Designing a minibinder against an AraC family regulator

The target is an AraC family transcriptional regulator from Balneolaceae, possibly just one domain of it. The site is a largely helical surface where tyrosines and aliphatic side chains lie among charged residues.

Target sequence: MKRQPELPIDSAYETLESNLKTIDRVSEWAEFCNYTSSKKFSRLFRNRYGVRPIVIIKKLKLRIATALLMENDLSSFEIAREIGKRDEQALYHFFVQQTGNSPSFYRKKIREKCQAKKQEKKTTE

Starting binder, 66 residues: SAEREFRSIFDLISILLDVIPDPEAKENLRNKIEDFMEKNPSLSPEEFKKKFAEILKAFFEKMAAQ

Predicted starting complex, target first:
């Protein structure tokens, strides 16, 4: 039985991006890149990029979730699903773990920023 | 497409810069990347990724030695 070849480590980020709803652990990312050893994958990744792979998974998910919160077009459940979290509670715990604040906190900060920009426009007219 | 590939590369660069806590080190790496891009405006995405990886490796090796 032929084995699929390991992807070059330089292809790993694109693989993560394309499979973000499914990849939540380093072992899953390694598997998507055809590595049977997640330890080898992590070593190659750290040697190339200077950071642990789990950090990139979490940062990318946080960036996407934050951008979706800013757009304010999706429910918290829908945002959770876009980054591969089961539900709104999983999204809540993820945000608190990563930032110390809830998704609600970020929605409030976005509203306050929009109010400040409206106030600034009025004073310059 | 080459445009999509460059977007992914720049997204990764942004994430990697974000994980550097020291503002001076972060600015140093940003300047190295910007200088590299300025001197190499016509690279393919594949060529860019390889050269970029070399810049990162050298940067993090230097940080580890300190």
């Amino acid at each position: 039985m032929k084995r699929q070849p390991e992807l070059p480590i330089d292809s790993a980020y694109e693989t993560l991006e394309s499979n973000l709803k499914t990849i939540d652990r380093v072992s899953e990312w390694a598997e998507f890149c055809n590595y049977t050893s997640s330890k080898k994958f992590s070593r190659l990744f750290r040697n190339r990029y200077g950071v642990r792979p789990i950090v990139i998974i979490k940062k990318l998910k946080l960036r996407i979730a934050t951008a979706l919160l800013m757009e304010n077009d999706l429910s918290s459940f829908e945002i959770a699903r876009e980054i591969g979290k089961r539900d709104e509670q999983a999204l809540y715990h993820f945000f608190v773990q990563q930032t110390g604040n809830s998704p609600s906190f970020y929605r409030k900060k976005i509203r306050e920023k929009c109010q400040a920009k409206k106030q600034e426009k009025k004073t310059t007219e | 497409s080459a445009e999509r590939e460059f977007r992914s590369i720049f997204d990764l660069i942004s994430i990697l810069l974000d994980v550097i806590p020291d503002p001076e080190a972060k600015e140093n790496l940003r300047n190295k990347i910007e200088d590299f891009m300025e001197k190499n405006p016509s690279l393919s995405p594949e060529e860019f990724k390889k050269k970029f990886a070399e810049i990162l490796k050298a940067f993090f090796e230097k940080m580890a030695a300190q």

Every structure and binding effect described here is predicted by computation, not measured.

Binder helix 1 lays Leu12, Ile15 and Leu16 across a surface that includes the target's Tyr13 and Tyr49. Binder helix 3 sets Ala53, Leu56 and Phe60 along the target's Arg48, Tyr49 and Gly50. Each variant is built from and compared with the baseline, the best design so far. All substitutions are in the binder.

Ala53Val, in helix 3, ranks worse. Valine keeps the contact with target Arg48 and reaches Asp10, but binder Asp11 loses its packing against target Tyr13, and binder Ser14 its hydrogen bond to target Arg63. The extra bulk may shift how helix 1 sits.

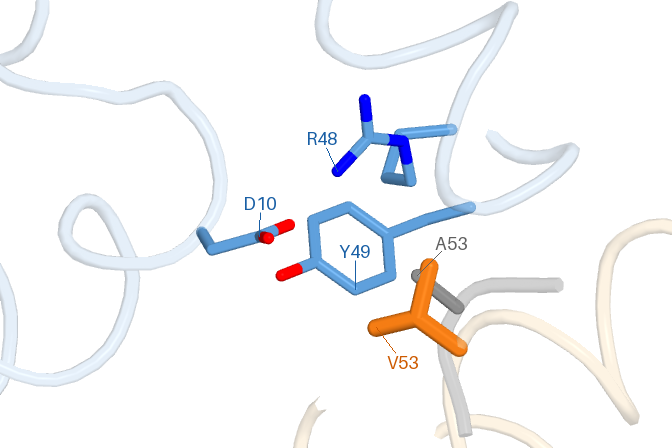
Ala53Val with target Asp10, Arg48 and Tyr49; close-ups show the old side chain in gray, the new in orange and target residues in blue. These views use one predicted model apiece and draw its polar contacts as dashes; a bond that most other predictions lack is treated as absent in the text.

Leu16Val/Val19Leu, in helix 1, is predicted to bind far worse. Position 16 loses target Tyr49, while position 19 adds target Val51 and Val55 to its Lys59 contact. Binder Asp18 also switches its salt bridge from target Lys59 to Arg63. Either substitution could be responsible.

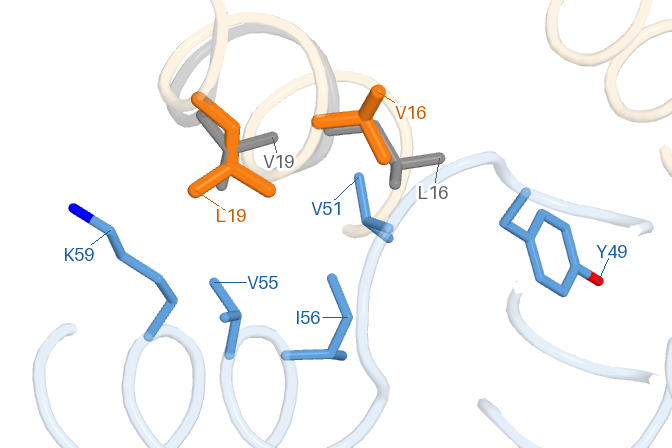
Leu16Val/Val19Leu with target Tyr49, Val51, Val55 and Lys59.

With Glu5Ile/Asp18Ser, in helix 1, the modelled interface deteriorates sharply, and the binder cannot be placed reliably. Removing Glu5 should relieve repulsion from target Glu14, so losing the salt bridge from Asp18 to target Lys59 seems the likelier cause.

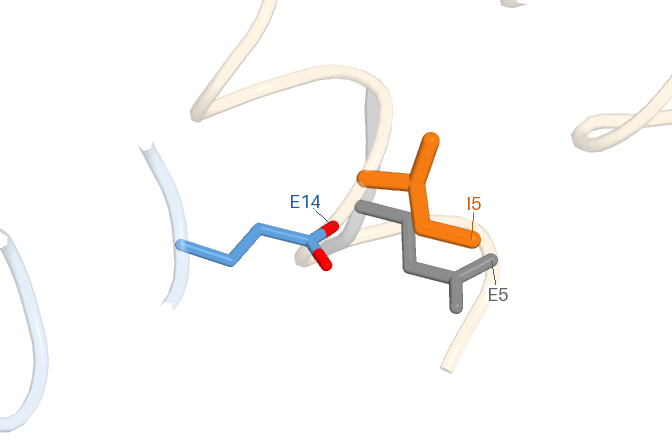
Glu5Ile, overlaid on the earlier pose, with target Glu14.

Leu12Asn is predicted to be strongly deleterious, leaving no dependable binding arrangement. This helix 1 leucine lies against target Tyr13 and Tyr49, and a polar amide is probably a poor replacement for hydrocarbon beside those rings.

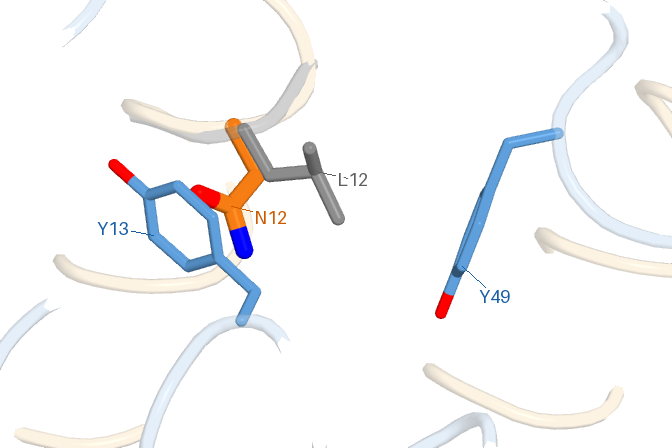
Leu12Asn, overlaid on the earlier pose, with target Tyr13 and Tyr49.

Leu16Val/Phe60Ser ranks worse. Valine only grazes target Tyr49 and Val51, and serine gives up the phenylalanine's contacts with target Tyr49 and Gly50. Both helices thus loosen around the same tyrosine, which plausibly explains the decline.

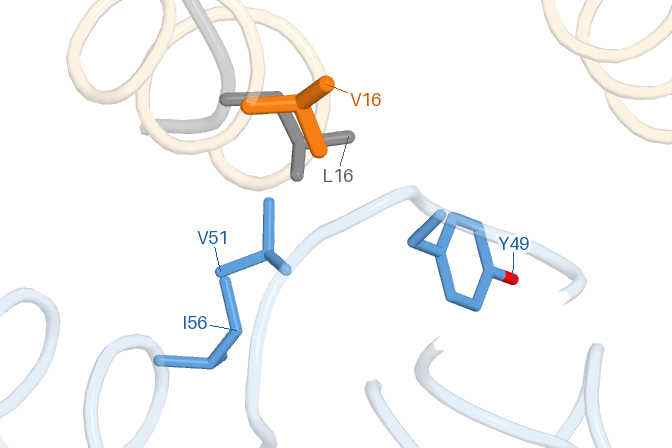
Leu16Val with target Tyr49, Val51 and Ile56.

Asp18Asn is predicted to bind far worse, and its position on the target is uncertain. Asparagine is about the size of aspartate but neutral, which suggests that the charge pairing with target Lys59 is what matters here.

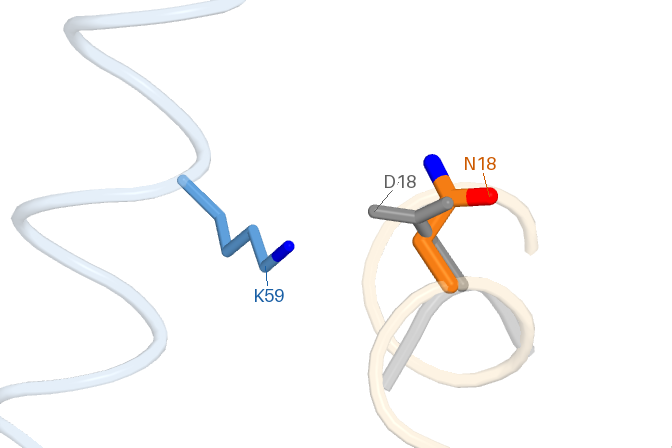
Asp18Asn, overlaid on the earlier pose, with target Lys59.

With Leu16Ile, the modelled interface improves, and this variant becomes the baseline. Isoleucine retains the contact with target Tyr49, while binder Leu12 now reaches target Ile56 and binder Phe52 meets target Tyr49. Moving the branch point without shrinking the side chain may let neighbouring residues fit more closely.

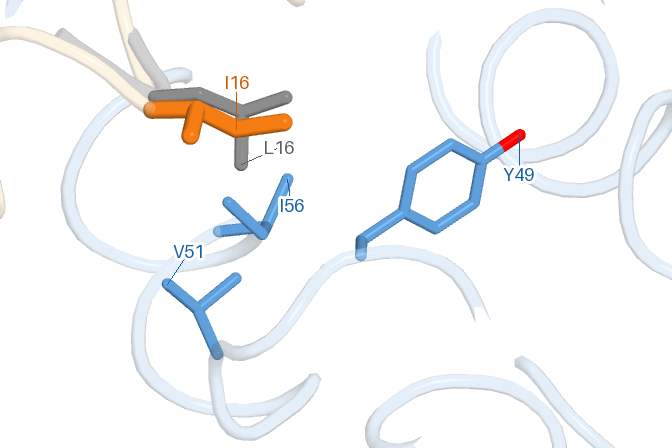
Leu16Ile with target Tyr49, Val51 and Ile56.

Pro45Ser/Lys49Arg, in helix 3, is predicted to be deleterious. Position 45 has no lasting contact with the target either way. At position 49, a salt bridge to target Glu14 gives way to packing against Asp10. The cost could come from that exchange or from an effect of serine on the binder's own helix.

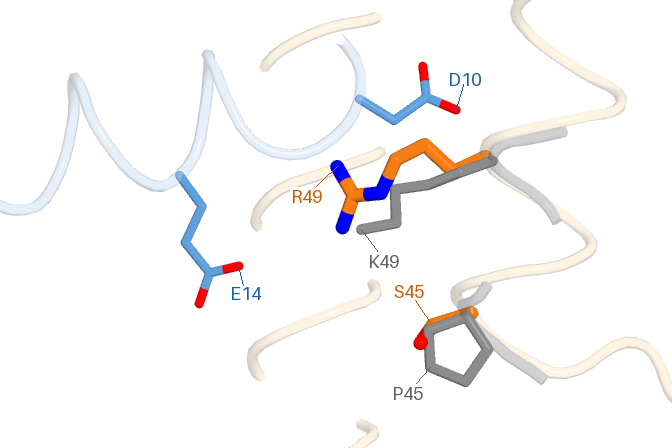
Pro45Ser/Lys49Arg with target Asp10 and Glu14.

Glu5Asp/Leu12Val/Leu56Ile ranks far worse and yields no trustworthy placement. Position 5 stays acidic, while Leu12 and Leu56, which both rest on target Tyr49 in the baseline, are respectively shortened and reshaped. Disturbed hydrophobic packing is a reasonable guess, though the effects cannot be separated.

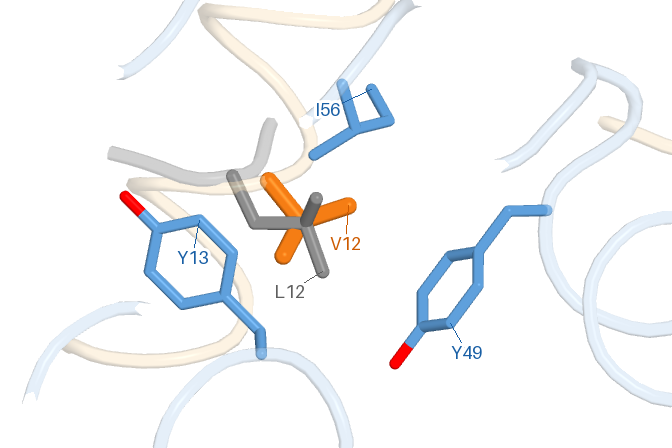
Leu12Val with target Tyr13, Tyr49 and Ile56.

Ile15Ala, in helix 1, makes the modelled interface deteriorate greatly. Isoleucine fits against target Tyr13, Lys59, Leu60 and Arg63, whereas alanine merely brushes Ile56, Lys59 and Arg63. Binder Asp18 also loses its salt bridge. Lysine and arginine offer hydrocarbon stems for packing, and a methyl group seems too small to use them.

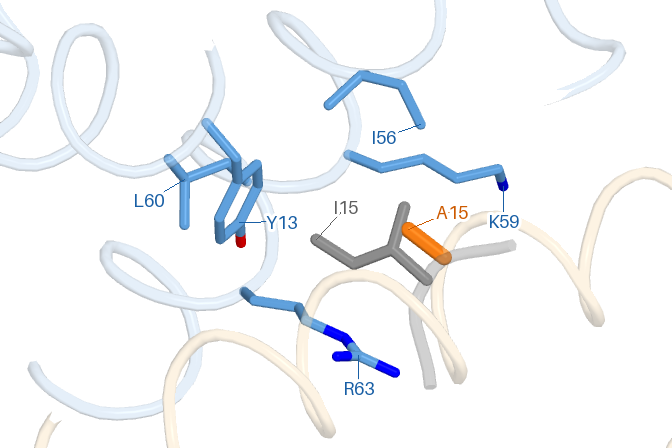
Ile15Ala with target Tyr13, Ile56, Lys59, Leu60 and Arg63.

Ala53Ser/Leu56Tyr/Phe60Asn is predicted to bind much worse. These helix 3 positions, previously nonpolar contacts, all gain hydrogen bonds: serine to target Asp10, tyrosine to the backbone of target Tyr49, and asparagine to the backbone of target Arg48. Polar groups must shed water to pair up, and these bonds may not repay that cost and the lost phenylalanine packing.

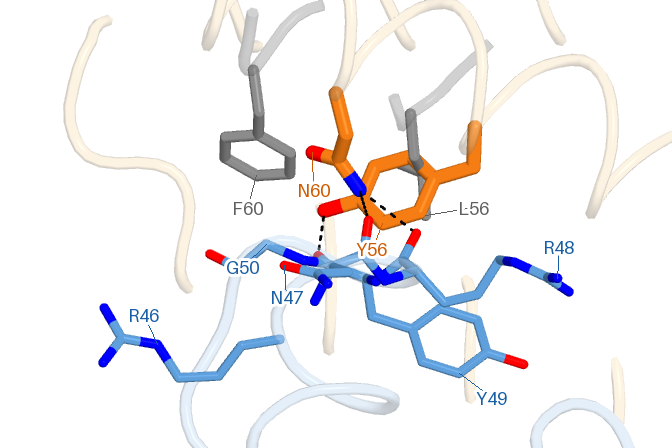
Leu56Tyr and Phe60Asn with target Asn47, Arg48, Tyr49 and Gly50.

Lys50Glu, in helix 3, is predicted to be beneficial and is carried forward. The lysine has no regular partner on the target, but glutamate forms a salt bridge with target Arg48, apparently outweighing its closeness to the target's acidic Asp10. Binder Ile16 also picks up target Val51.

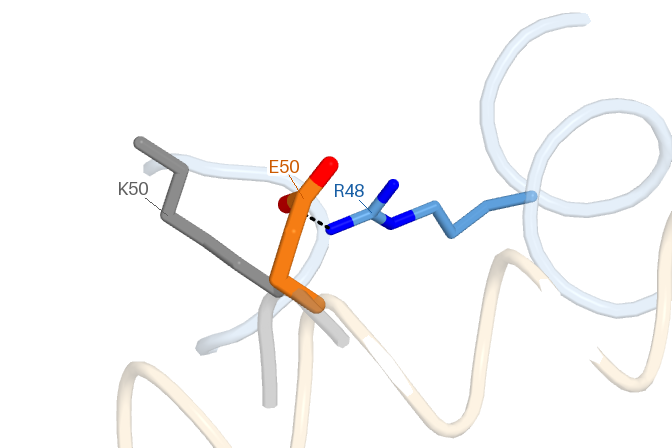
Lys50Glu with target Arg48.

Leu12Ala ranks far worse, with no convincing docked arrangement. Alanine presumably cannot span target Tyr13, Tyr49 and Ile56 as leucine does. Together with Leu12Asn, this suggests that the position needs both bulk and hydrophobicity.

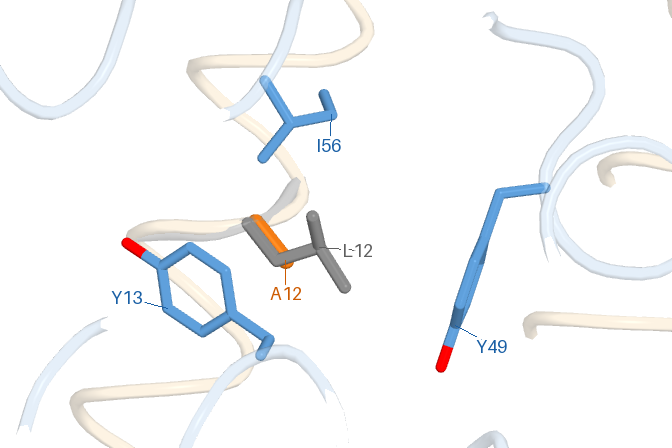
Leu12Ala, overlaid on the earlier pose, with target Tyr13, Tyr49 and Ile56.

Ala53Pro/Leu56Met is predicted to be highly deleterious. Proline touches target Tyr49 as well as Arg48, but methionine only skims that tyrosine, and binder Glu50 trades its salt bridge with target Arg48 for a backbone hydrogen bond. Proline lacks a backbone amide hydrogen and may also distort helix 3.

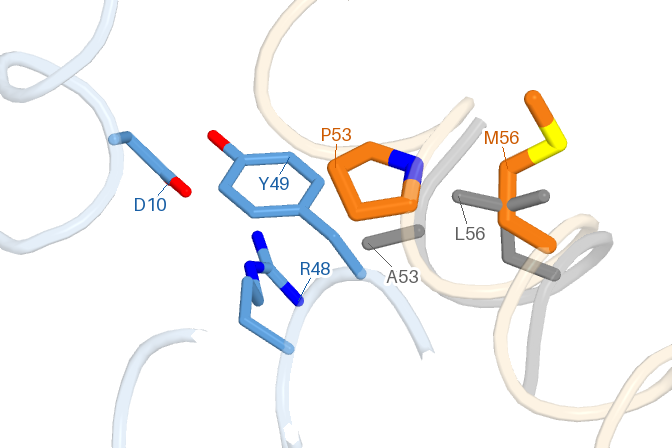
Ala53Pro/Leu56Met with target Asp10, Arg48 and Tyr49.

Lys26Arg/Phe60Arg is predicted to bind better and becomes the baseline. Arg60 gives up the phenylalanine's contact with target Tyr49, keeps Gly50, and hydrogen bonds to the target backbone at Asn47 and Arg48. Carbonyls near a helix end often suit arginine. Position 26, in helix 2, does not engage the target, so Arg60 is the likelier contributor, though it is not tested alone.

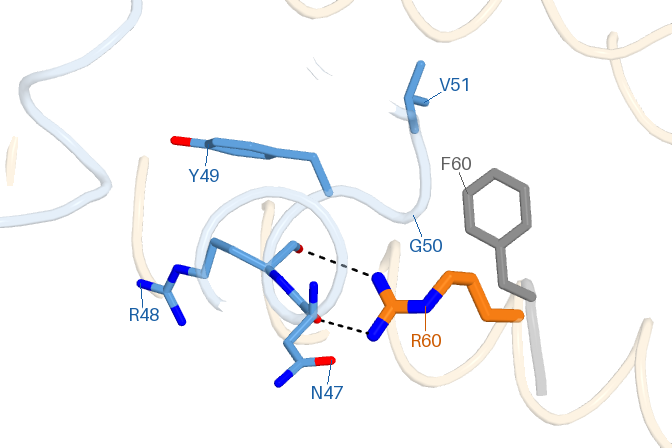
Phe60Arg with target Asn47, Arg48, Tyr49 and Gly50.

Lys49Arg on its own is predicted to be roughly neutral. Packing against target Asp10 again replaces the salt bridge to Glu14, and binder Arg60 loses its bond to the backbone of target Arg48. Gains and losses appear to balance, and the baseline keeps lysine.

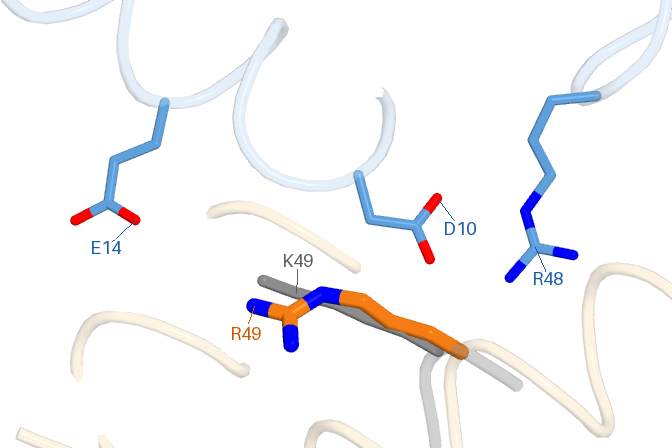
Lys49Arg with target Asp10, Glu14 and Arg48.

With Asp11Ser/Lys49Arg/Ala53Val, the modelled interface improves, and all three substitutions are kept. In helix 1, Ser11 removes a negative charge near target Glu17 and hydrogen bonds to target Tyr13. Arg49 leaves target Glu14 for a salt bridge with Asp10, and hydrogen bonds to that residue's backbone and to target Tyr49. Val53 covers target Tyr49 as well as Arg48. Since Ala53Val alone ranks worse on the starting design and Lys49Arg alone is neutral, the gain may come from Ser11 or from the combination.

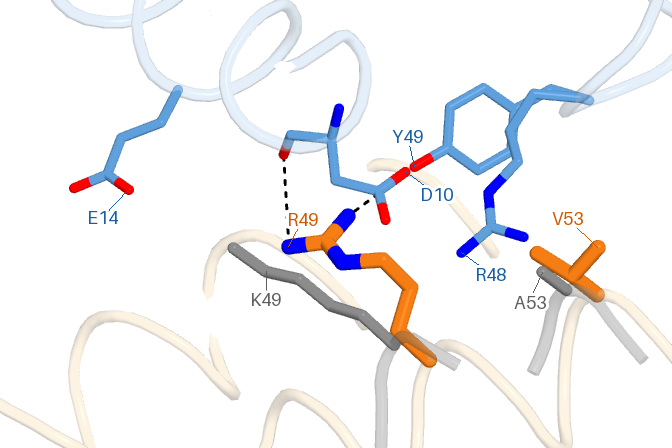
Lys49Arg and Ala53Val with target Asp10, Glu14, Arg48 and Tyr49.

Ser8Val/Leu12Lys/Val53Ile ranks far worse, and the binder adopts a different pose. Position 8, in helix 1, loses its hydrogen bond to target Glu17, position 12 leaves the target's tyrosines, and position 53 parts from target Arg48 and Tyr49. A charge at position 12 is the chief suspect, given the other results there, but the accompanying substitutions may contribute.

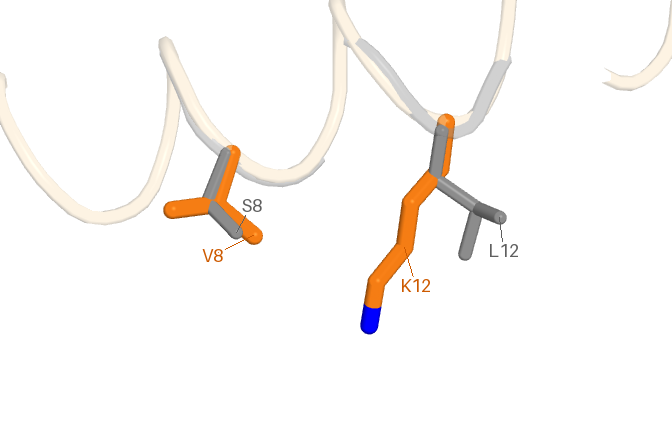
Ser8Val and Leu12Lys, with the old binder overlaid on the new pose and no target residue near enough to draw.

The best design is therefore Asp11Ser/Leu16Ile/Lys26Arg/Lys49Arg/Lys50Glu/Ala53Val/Phe60Arg. It ranks far better than the start, and its interface is modelled with confidence.

Final binder: SAEREFRSIFSLISIILDVIPDPEARENLRNKIEDFMEKNPSLSPEEFREKFVEILKAFREKMAAQ

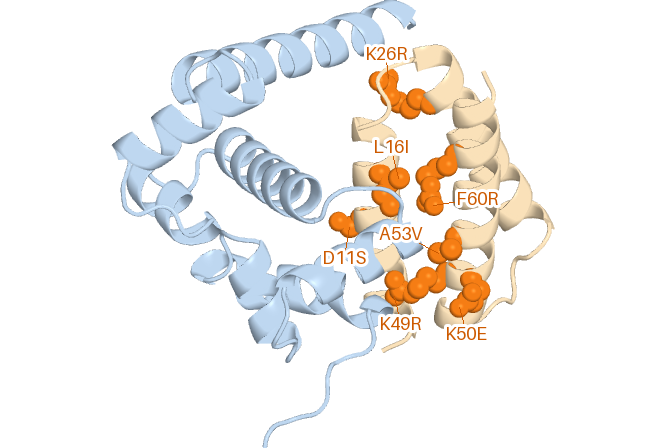
The final complex, with the target pale blue, the binder pale orange and side chains that differ from the start as orange spheres.

Against this target, the predictions favor a core of large aliphatic side chains on binder helix 1: leucine at 12 against the target's Tyr13 and Tyr49, isoleucine at 15 between its Tyr13 and the helix bearing Lys59, and isoleucine at 16 against its Tyr49 and Val51. Binder Leu56 adds packing from helix 3, although it is only ever replaced alongside other residues.

Around that core, they favor complementary charges, with binder Asp18 facing target Lys59 and binder Glu50 facing target Arg48. Serine at 11, arginine at 49 and 60, and valine at 53 are favored only as parts of combinations. The predictions argue against shrinking the core residues, making position 12 polar or neutralizing position 18 and, less directly, against placing proline at 53 or making positions 53, 56 and 60 polar all at once.